# Designing a minibinder for ribosomal protein S13-2

How can a small protein grip a surface where oily side chains lie among charged ones? Hydrophobic groups favor burial, while charges need water or a suitable partner. That is the problem posed by this mostly helical site on 40S ribosomal protein S13-2 from lamiids.

Target sequence, possibly a single domain: MCVKSVTGSKILRILKAHGLAPEIPEDLYHLIKKAVAIRKHLERNRKDKDSKFRLILVESRIHRLARYYKKTKKLPPVWKYESTTASTLVA

Starting binder, 86 residues: SNLSREEFVDALEYLVDKYREGRLSPRSLREFVRMVMRRAKSPREREEIRREMLRNVFRAMSPKERRENKKFLEDMFEEVIEEVNQ

Folding the sequences together gives this model.
Amino acid sequence: MCVKSVTGSKILRILKAHGLAPEIPEDLYHLIKKAVAIRKHLERNRKDKDSKFRLILVESRIHRLARYYKKTKKLPPVWKYESTTASTLVA
Amino acid sequence: SNLSREEFVDALEYLVDKYREGRLSPRSLREFVRMVMRRAKSPREREEIRREMLRNVFRAMSPKERRENKKFLEDMFEEVIEEVNQ
Repeated sequence: MCVKSVTGSKILRILKAHGLAPEIPEDLYHLIKKAVAIRKHLERNRKDKDSKFRLILVESRIHRLARYYKKTKKLPPVWKYESTTASTLVA
Repeated sequence: SNLSREEFVDALEYLVDKYREGRLSPRSLREFVRMVMRRAKSPREREEIRREMLRNVFRAMSPKERRENKKFLEDMFEEVIEEVNQ
């Protein structure tokens, strides 16, 4: 859920709790989980340039895979990955 | 694991798109290119990477986008390569 505010993250969480959120394909889910883990590591290790580089590469894969799933209609066309709210998409 | 040139090209295309959308600063884009060039082992490899990355990025752009971004991207790559080659 890519809503323009903090309420967007809350809305997605609420929809997931009621079983209404669209299911994210498993490979995309795992990539997002990886990106969230790297971002959490970077919050505690802000000078780790190798992890910054790796995060960019993972996010690039997320973007490419999401585009593919939108084209094949497995994701809504308005779906967007947001690095600041990605943790709400994964458990 | 080992990163390939294809992965670098894909990531650059992604970051250039964000830059064009106003969601990435020119400084952040330059830093990514710097990180790629530092992983190359020789000035020759850096030139090969530059050629491949620019070719693929420009191929994905419209003629108008290429005109608007060509100087910036070419200058950025040249500056970074000169910096890293030292």

The target's Phe53, Ile56 and Leu57 form a hydrophobic patch, with Asp50, Glu59, Arg61 and Arg64 nearby, and the binder faces it with its first two helices. Every structure and outcome here is a computer model's prediction, not a laboratory measurement. Each candidate mutates the working design, the best binder so far, and is compared with it.

## Leu3Asn, Glu7Tyr and Phe8Tyr

Do Leu3Asn, Glu7Tyr and Phe8Tyr damage binding to the target?

Prediction: They don't; binding is stable.

Binder Glu7 forms a salt bridge with target Arg61, whereas tyrosine only grazes that residue and Leu57. Tyr8 keeps an aromatic ring against the target's Phe53 and Leu57, and neither residue at position 3 makes lasting contact. The bridge appears dispensable in this combination. The starting binder remains the working design.

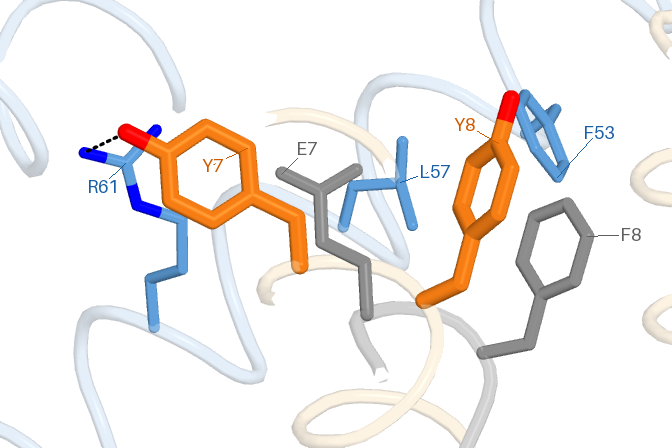
Phe8Tyr and Glu7Tyr near target Phe53, Leu57 and Arg61, with old side chains gray, new ones orange and target residues blue. Each close-up shows one of several predicted models, with close polar atoms joined by dashes; the text goes by what most predictions agree on, which may be fewer bonds.

## Glu7Gln, Asp17Asn and Glu31Leu

Do Glu7Gln, Asp17Asn and Glu31Leu compromise binding?

Prediction: Yes, binding is severely compromised.

Each mutation removes a negative charge. Binder Glu7 pairs with target Arg61, Glu31 brushes target Lys49, and Asp17 has no regular partner. The candidate cannot be placed reliably, so its contacts are unknown. Since Tyr7 is tolerated, the combined loss of charge near a basic surface is a likelier cause than that bridge alone.

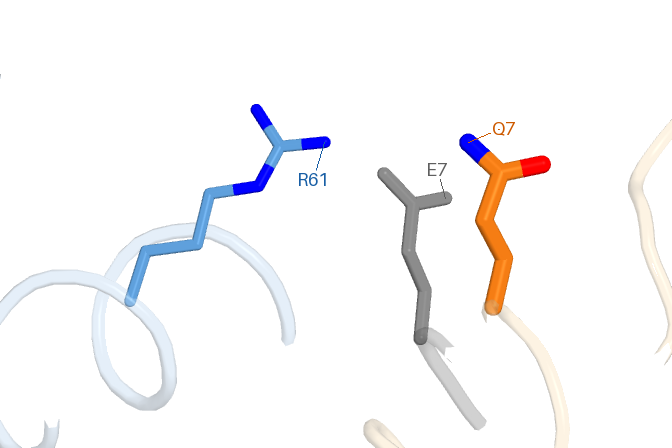
Glu7Gln beside target Arg61, overlaid on the working design's pose.

## Phe32Ala, Arg39Lys and Pro63Gly

If Phe32Ala, Arg39Lys and Pro63Gly were made, would binding suffer?

Prediction: No, it would improve greatly.

In the binder's second helix, Phe32 covers the hydrophobic patch, while alanine just reaches target Ile56. Lys39 leans on target Phe53 as arginine does and adds a salt bridge to Asp50. Position 63, in the fourth helix, has no stable contact either way.

Elsewhere, binder Tyr14 gains a hydrogen bond to target Glu59, Met35 meets target Lys52, and Val36 meets target Ile56, while Phe8 leaves target Phe53. Removing a bulky ring may let the helices settle differently, but no mutation can be credited alone. This becomes the working design.

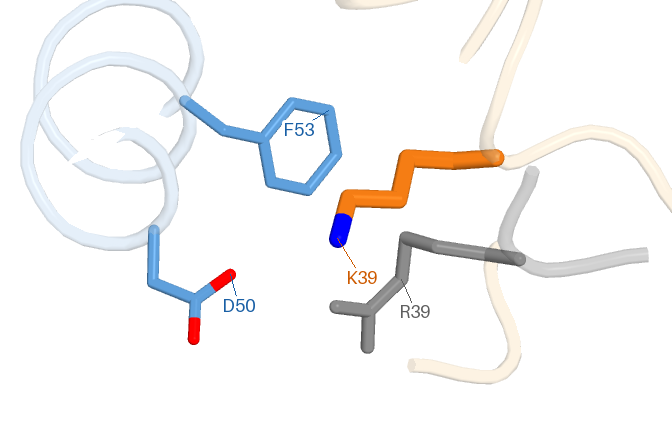
Arg39Lys with target Asp50 and Phe53.

## Ala11Gly, Glu21Arg and Val36Ala

Do Ala11Gly, Glu21Arg and Val36Ala damage binding?

Prediction: They do; binding suffers badly.

Binder Ala11 lightly touches the target's Ile56, Leu57 and Ser60, Val36 rests on its Phe53 and Ile56, and Glu21 has no consistent contact. No dependable pose emerges after mutation. Smaller side chains could leave the patch poorly covered, glycine could loosen the first helix, and arginine adds positive charge near a basic target. The working design stays.

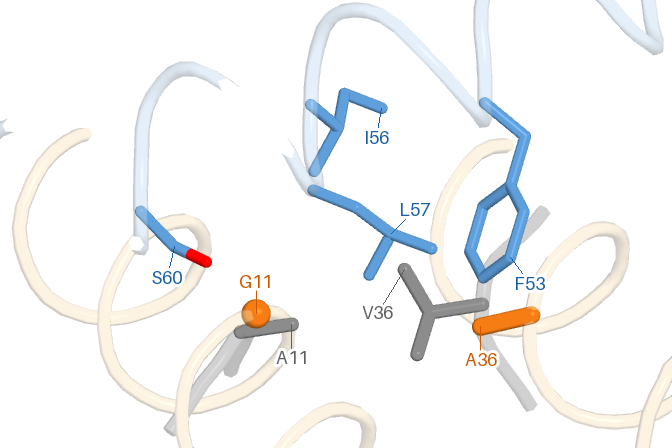
Val36Ala and Ala11Gly facing target Phe53, Ile56, Leu57 and Ser60.

## Glu7Ser, Ala11Leu and Glu21Phe

Is binding compromised by Glu7Ser, Ala11Leu and Glu21Phe?

Prediction: Yes, and heavily.

Serine cannot reproduce binder Glu7's salt bridge to target Arg61, and replacing Glu21 removes further negative charge. Leucine puts a branched side chain where Ala11 skims the patch, and it may fit poorly. With the candidate's placement uncertain, these explanations cannot be separated. None of the mutations is kept.

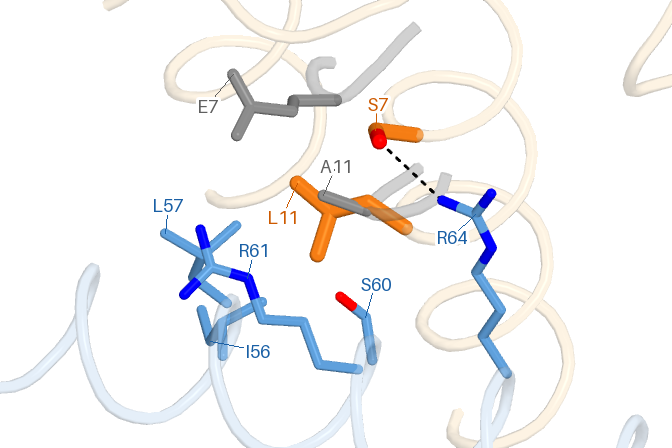
Ala11Leu and Glu7Ser near target Ile56, Leu57, Ser60, Arg61 and Arg64.

## Asp10Thr, Tyr14Arg and Met35Phe

With Asp10Thr, Tyr14Arg and Met35Phe, would binding suffer?

Prediction: Yes, it would suffer greatly.

All three positions sit in the interface. Binder Asp10 pairs with target Arg64. Tyr14 lies against the target's Glu59, Ser60 and His63, hydrogen bonding to Glu59, and Met35 rests on its Lys52 and Phe53. The model finds no trustworthy arrangement for the replacements. Losing a charge, a ring and a flexible chain together probably disturbs too much, and the working design stands.

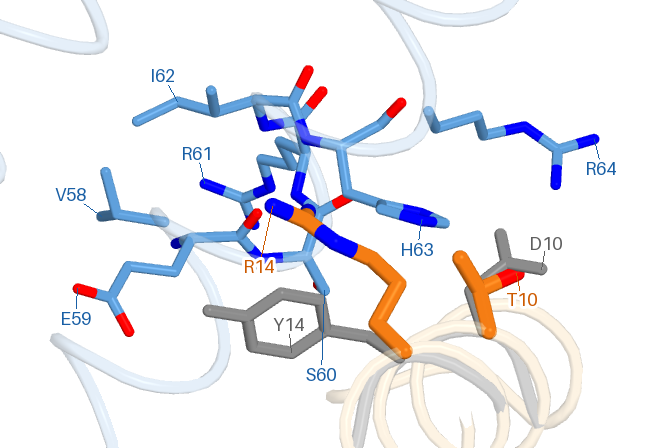
Tyr14Arg and Asp10Thr overlaid on the working design's pose, near target Glu59, Ser60, His63 and Arg64.

## Leu3Arg

Does Leu3Arg damage binding?

Prediction: It doesn't; binding is about the same.

In the working design, Leu3 reaches from the binder's opening loop to target Phe53 and Leu57. Arginine makes no persistent contact, so this peripheral packing seems to contribute little. Leucine is retained.

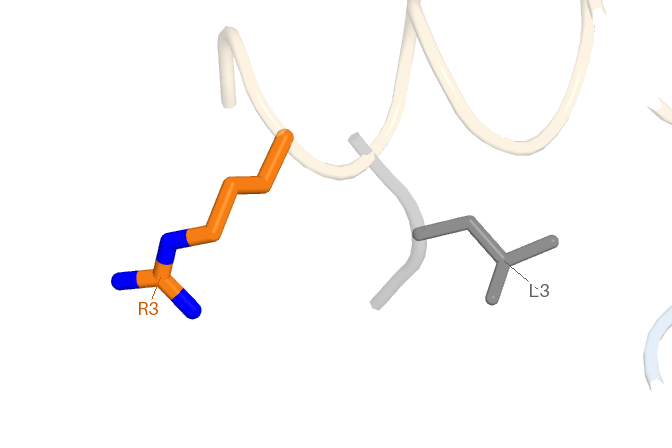
Leu3Arg, with the old binder overlaid on the new pose and no target residue close enough to draw.

## Asp10Glu, Glu21Ile and Val36Ala

Do Asp10Glu, Glu21Ile and Val36Ala compromise binding?

Prediction: Yes, binding is sharply weakened.

Glutamate keeps binder Asp10's charge, but its extra length may alter the pairing with target Arg64. Alanine offers target Phe53 and Ile56 less surface than Val36 does, and Glu21 has no fixed partner to lose. The new pose is unresolved. Val36Ala again accompanies a large setback, though again alongside the loss of Glu21, so its role is unproven. The candidate is set aside.

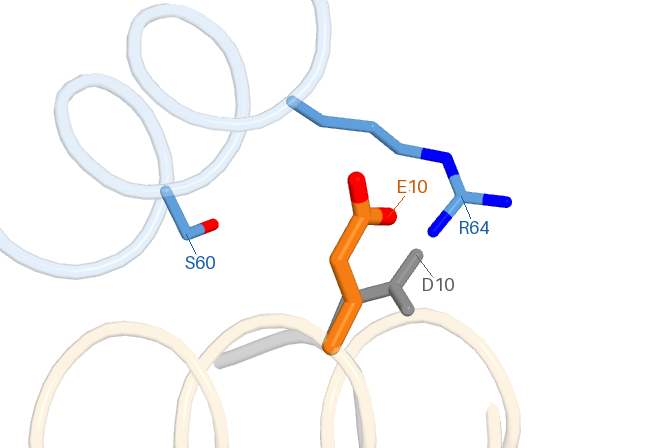
Asp10Glu near target Ser60 and Arg64, overlaid on the working design's pose.

## Ala11Met

If Ala11Met were made, would binding suffer?

Prediction: No, binding would actually improve.

Alanine only skims the target's Ile56, Leu57 and Ser60 from the binder's first helix. Methionine nestles against them and reaches Phe53 too, although binder Val36 loses contact with that ring. Because this mutation comes alone, the gain belongs to it. A long, unbranched side chain can probably follow the patch in a way that leucine may not. This becomes the working design.

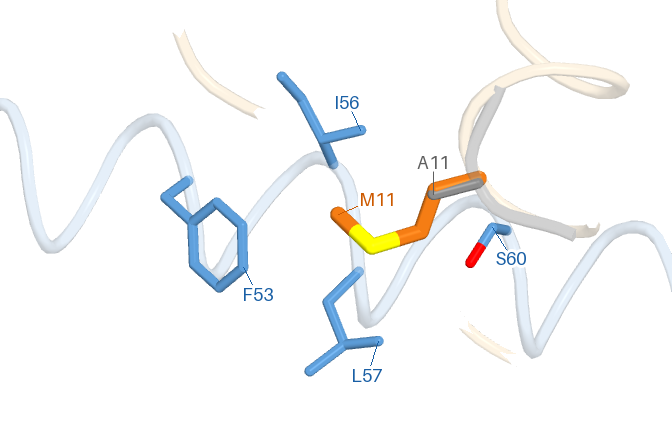
Ala11Met with target Phe53, Ile56, Leu57 and Ser60.

## Glu6Asp, Met11Leu and Lys39Ala

Do Glu6Asp, Met11Leu and Lys39Ala damage binding?

Prediction: They do, and the loss is large.

Aspartate shortens binder Glu6, which bridges to target Arg64. Leucine replaces Met11 on the patch, and alanine removes the Lys39 side chain that engages target Asp50 and Phe53. No convincing complex results. Both candidates carrying Leu11 fare badly, suggesting that hydrophobicity alone is insufficient there, though neither isolates it. The working design is unchanged.

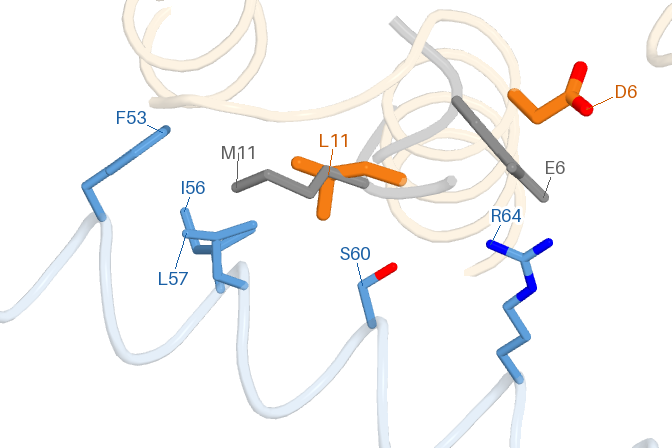
Met11Leu and Glu6Asp near target Phe53, Ile56, Leu57, Ser60 and Arg64.

## Arg23Glu

Does Arg23Glu compromise binding?

Prediction: No, binding is intact.

Arg23, in a binder loop, forms a salt bridge with target Glu82 but sits near the similarly charged Lys80. Glutamate pairs with Lys80 instead. Trading one partner for another seems to leave the balance even, and arginine stays.

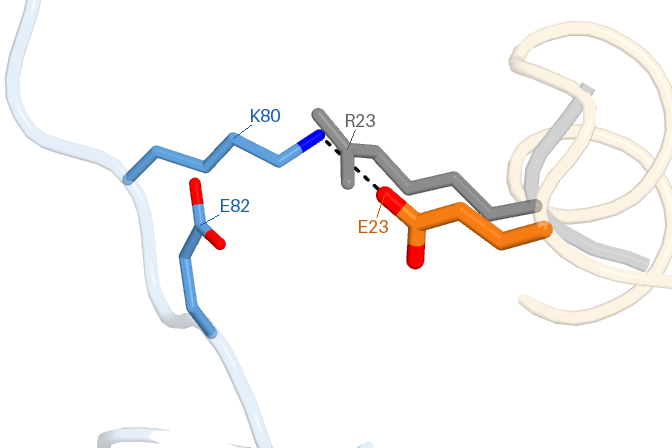
Arg23Glu beside target Lys80 and Glu82.

## Ser28Gly

If Ser28Gly were made, would binding suffer?

Prediction: No, it would hold steady.

Neither serine nor glycine at this position in the binder's second helix keeps contact with the target. Glycine can destabilize a helix, but no cost is apparent here. The mutation is not carried forward.

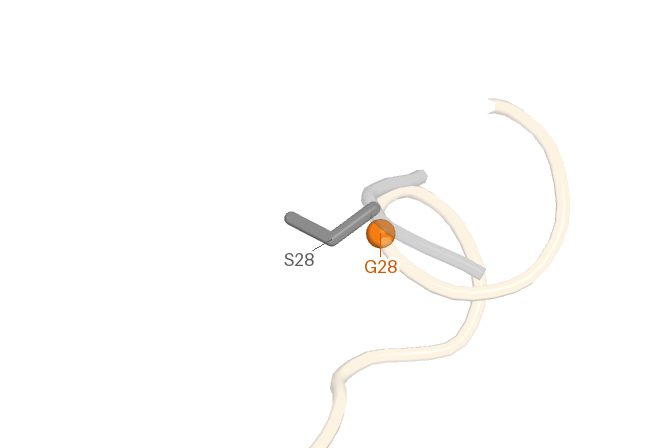
Ser28Gly, with no target residue near enough to show.

## Arg23Asp

Does Arg23Asp damage binding?

Prediction: It doesn't; binding is essentially unchanged.

Like glutamate, aspartate exchanges the binder's bridge to target Glu82 for one to Lys80. Because this target loop offers both charges, it apparently accepts either in return, and an acid of either length. The working design keeps Arg23.

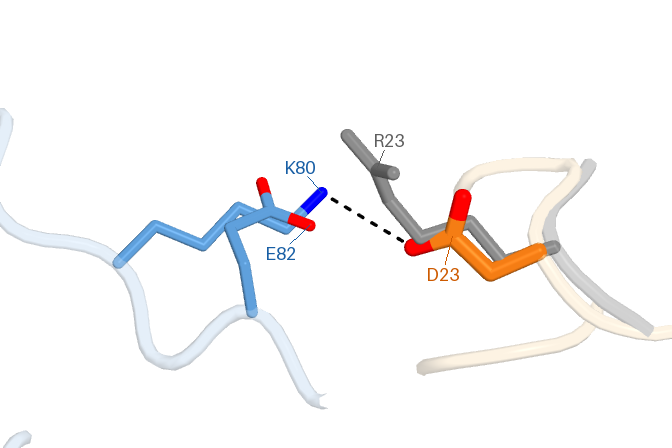
Arg23Asp beside target Lys80 and Glu82.

## Leu3Lys

Is binding compromised by Leu3Lys?

Prediction: No, it stays at about the same level.

Lysine gives up binder Leu3's packing on target Phe53 and Leu57, while binder Phe8 regains contact with Phe53. That may compensate, although arginine is tolerated without it, so position 3 is probably just permissive. Leucine remains.

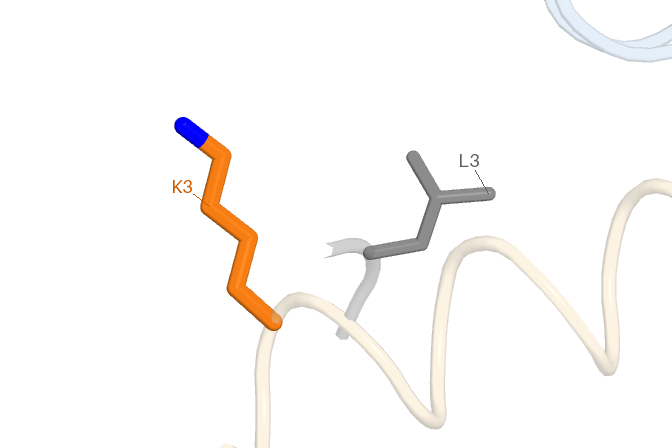
Leu3Lys, with the old binder overlaid on the new pose and no target residue within drawing range.

## Glu6Ser

With Glu6Ser, would binding suffer?

Prediction: No, it would hold steady.

Binder Glu6 forms a salt bridge with target Arg64, and serine has no lasting contact. Binder Asp10 also pairs with that arginine, which may make Glu6 redundant. This points suspicion in the earlier Glu6Asp candidate toward Met11Leu or Lys39Ala. The working design stands.

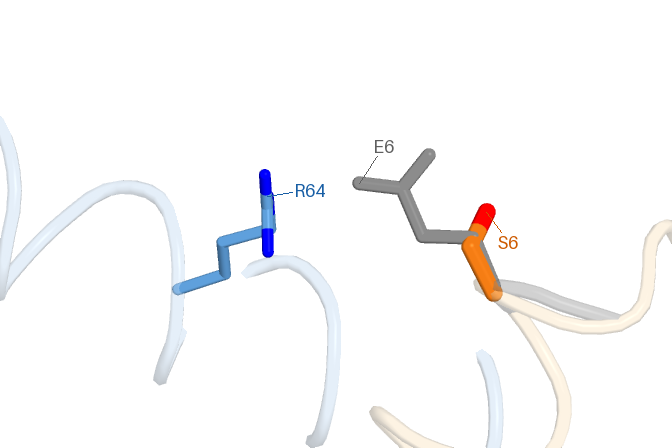
Glu6Ser near target Arg64.

## Glu7Phe, Tyr14Trp and Glu21Asn

Do Glu7Phe, Tyr14Trp and Glu21Asn damage binding?

Prediction: They do; binding drops steeply.

The binder loses Glu7, the partner of target Arg61, and Glu21, which grazes target Lys80. Tryptophan is bulkier than Tyr14 and lacks the hydroxyl suited to hydrogen bonding with target Glu59. A poor ring fit, lost negative charge or both could be responsible, but the pose is too uncertain to tell. Nothing is carried forward.

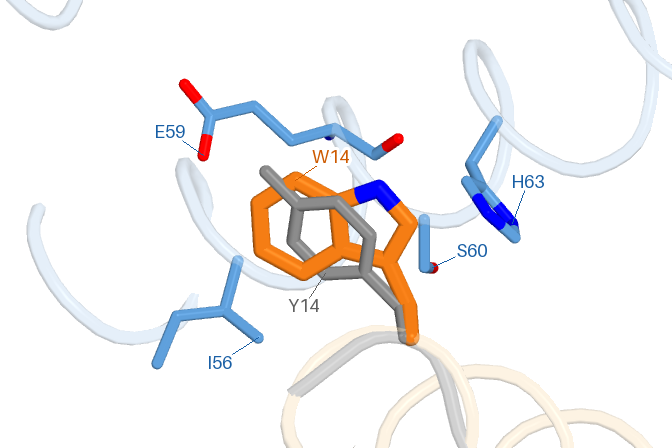
Tyr14Trp overlaid on the working design's pose, near target Ile56, Glu59, Ser60 and His63.

## Asp17Asn, Arg23Met and Val36Phe

Do Asp17Asn, Arg23Met and Val36Phe compromise binding?

Prediction: Yes, binding is seriously compromised.

Binder Asp17 only brushes target His63, Arg23 pairs with target Glu82, and Val36 sits against target Ile56. The candidate has no reliable docking position. Methionine can form a salt bridge with neither charge on the target loop, and phenylalanine may crowd a space that suits valine, but neither effect is isolated. The working design stays.

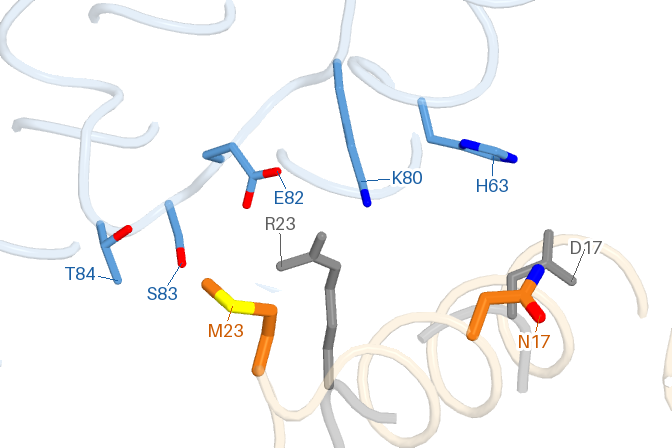
Arg23Met and Asp17Asn near target His63, Lys80 and Glu82.

## The resulting design

The best design overall carries Ala11Met, Phe32Ala, Arg39Lys and Pro63Gly. Its interface is modelled with confidence, and it is predicted to bind far better than the starting binder.

Final sequence: SNLSREEFVDMLEYLVDKYREGRLSPRSLREAVRMVMRKAKSPREREEIRREMLRNVFRAMSGKERRENKKFLEDMFEEVIEEVNQ

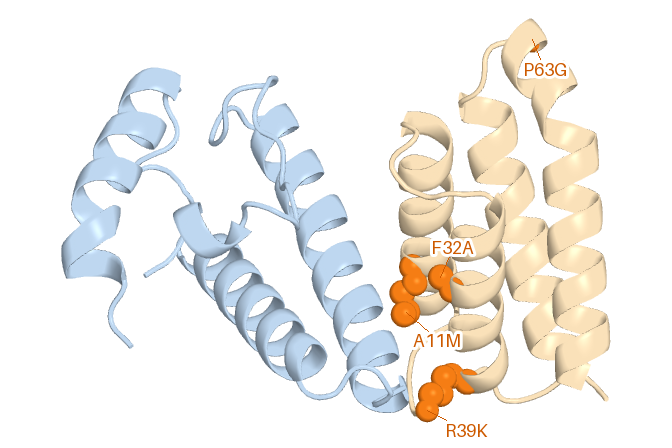
The final complex, with the target pale blue, the binder pale orange and side chains that differ from the start as orange spheres.

## What does this target want from a binder?

The predictions favor well-fitted hydrophobic coverage of target Phe53, Ile56 and Leu57. A long, flexible methionine at binder position 11 has the clearest support, with Leu15, Met35 and a compact Val36 around it. A small residue at 32 works in the company of Lys39 and Gly63.

Around the patch, they favor binder Tyr14 against target Glu59, Ser60 and His63, acidic Asp10 beside target Arg64, and Lys39 reaching target Asp50, although none is tested alone. Binder positions 3, 6 and 28 look permissive, the Glu7 salt bridge can be spared in at least one combination, and position 23 accepts either charge.

They disfavor combinations that put glycine or leucine at 11, shrink or enlarge Val36, replace Asp10 or Tyr14, or strip several acidic residues from the binder. Those warnings all come from grouped mutations, so they mark risks without proving any single mutation harmful.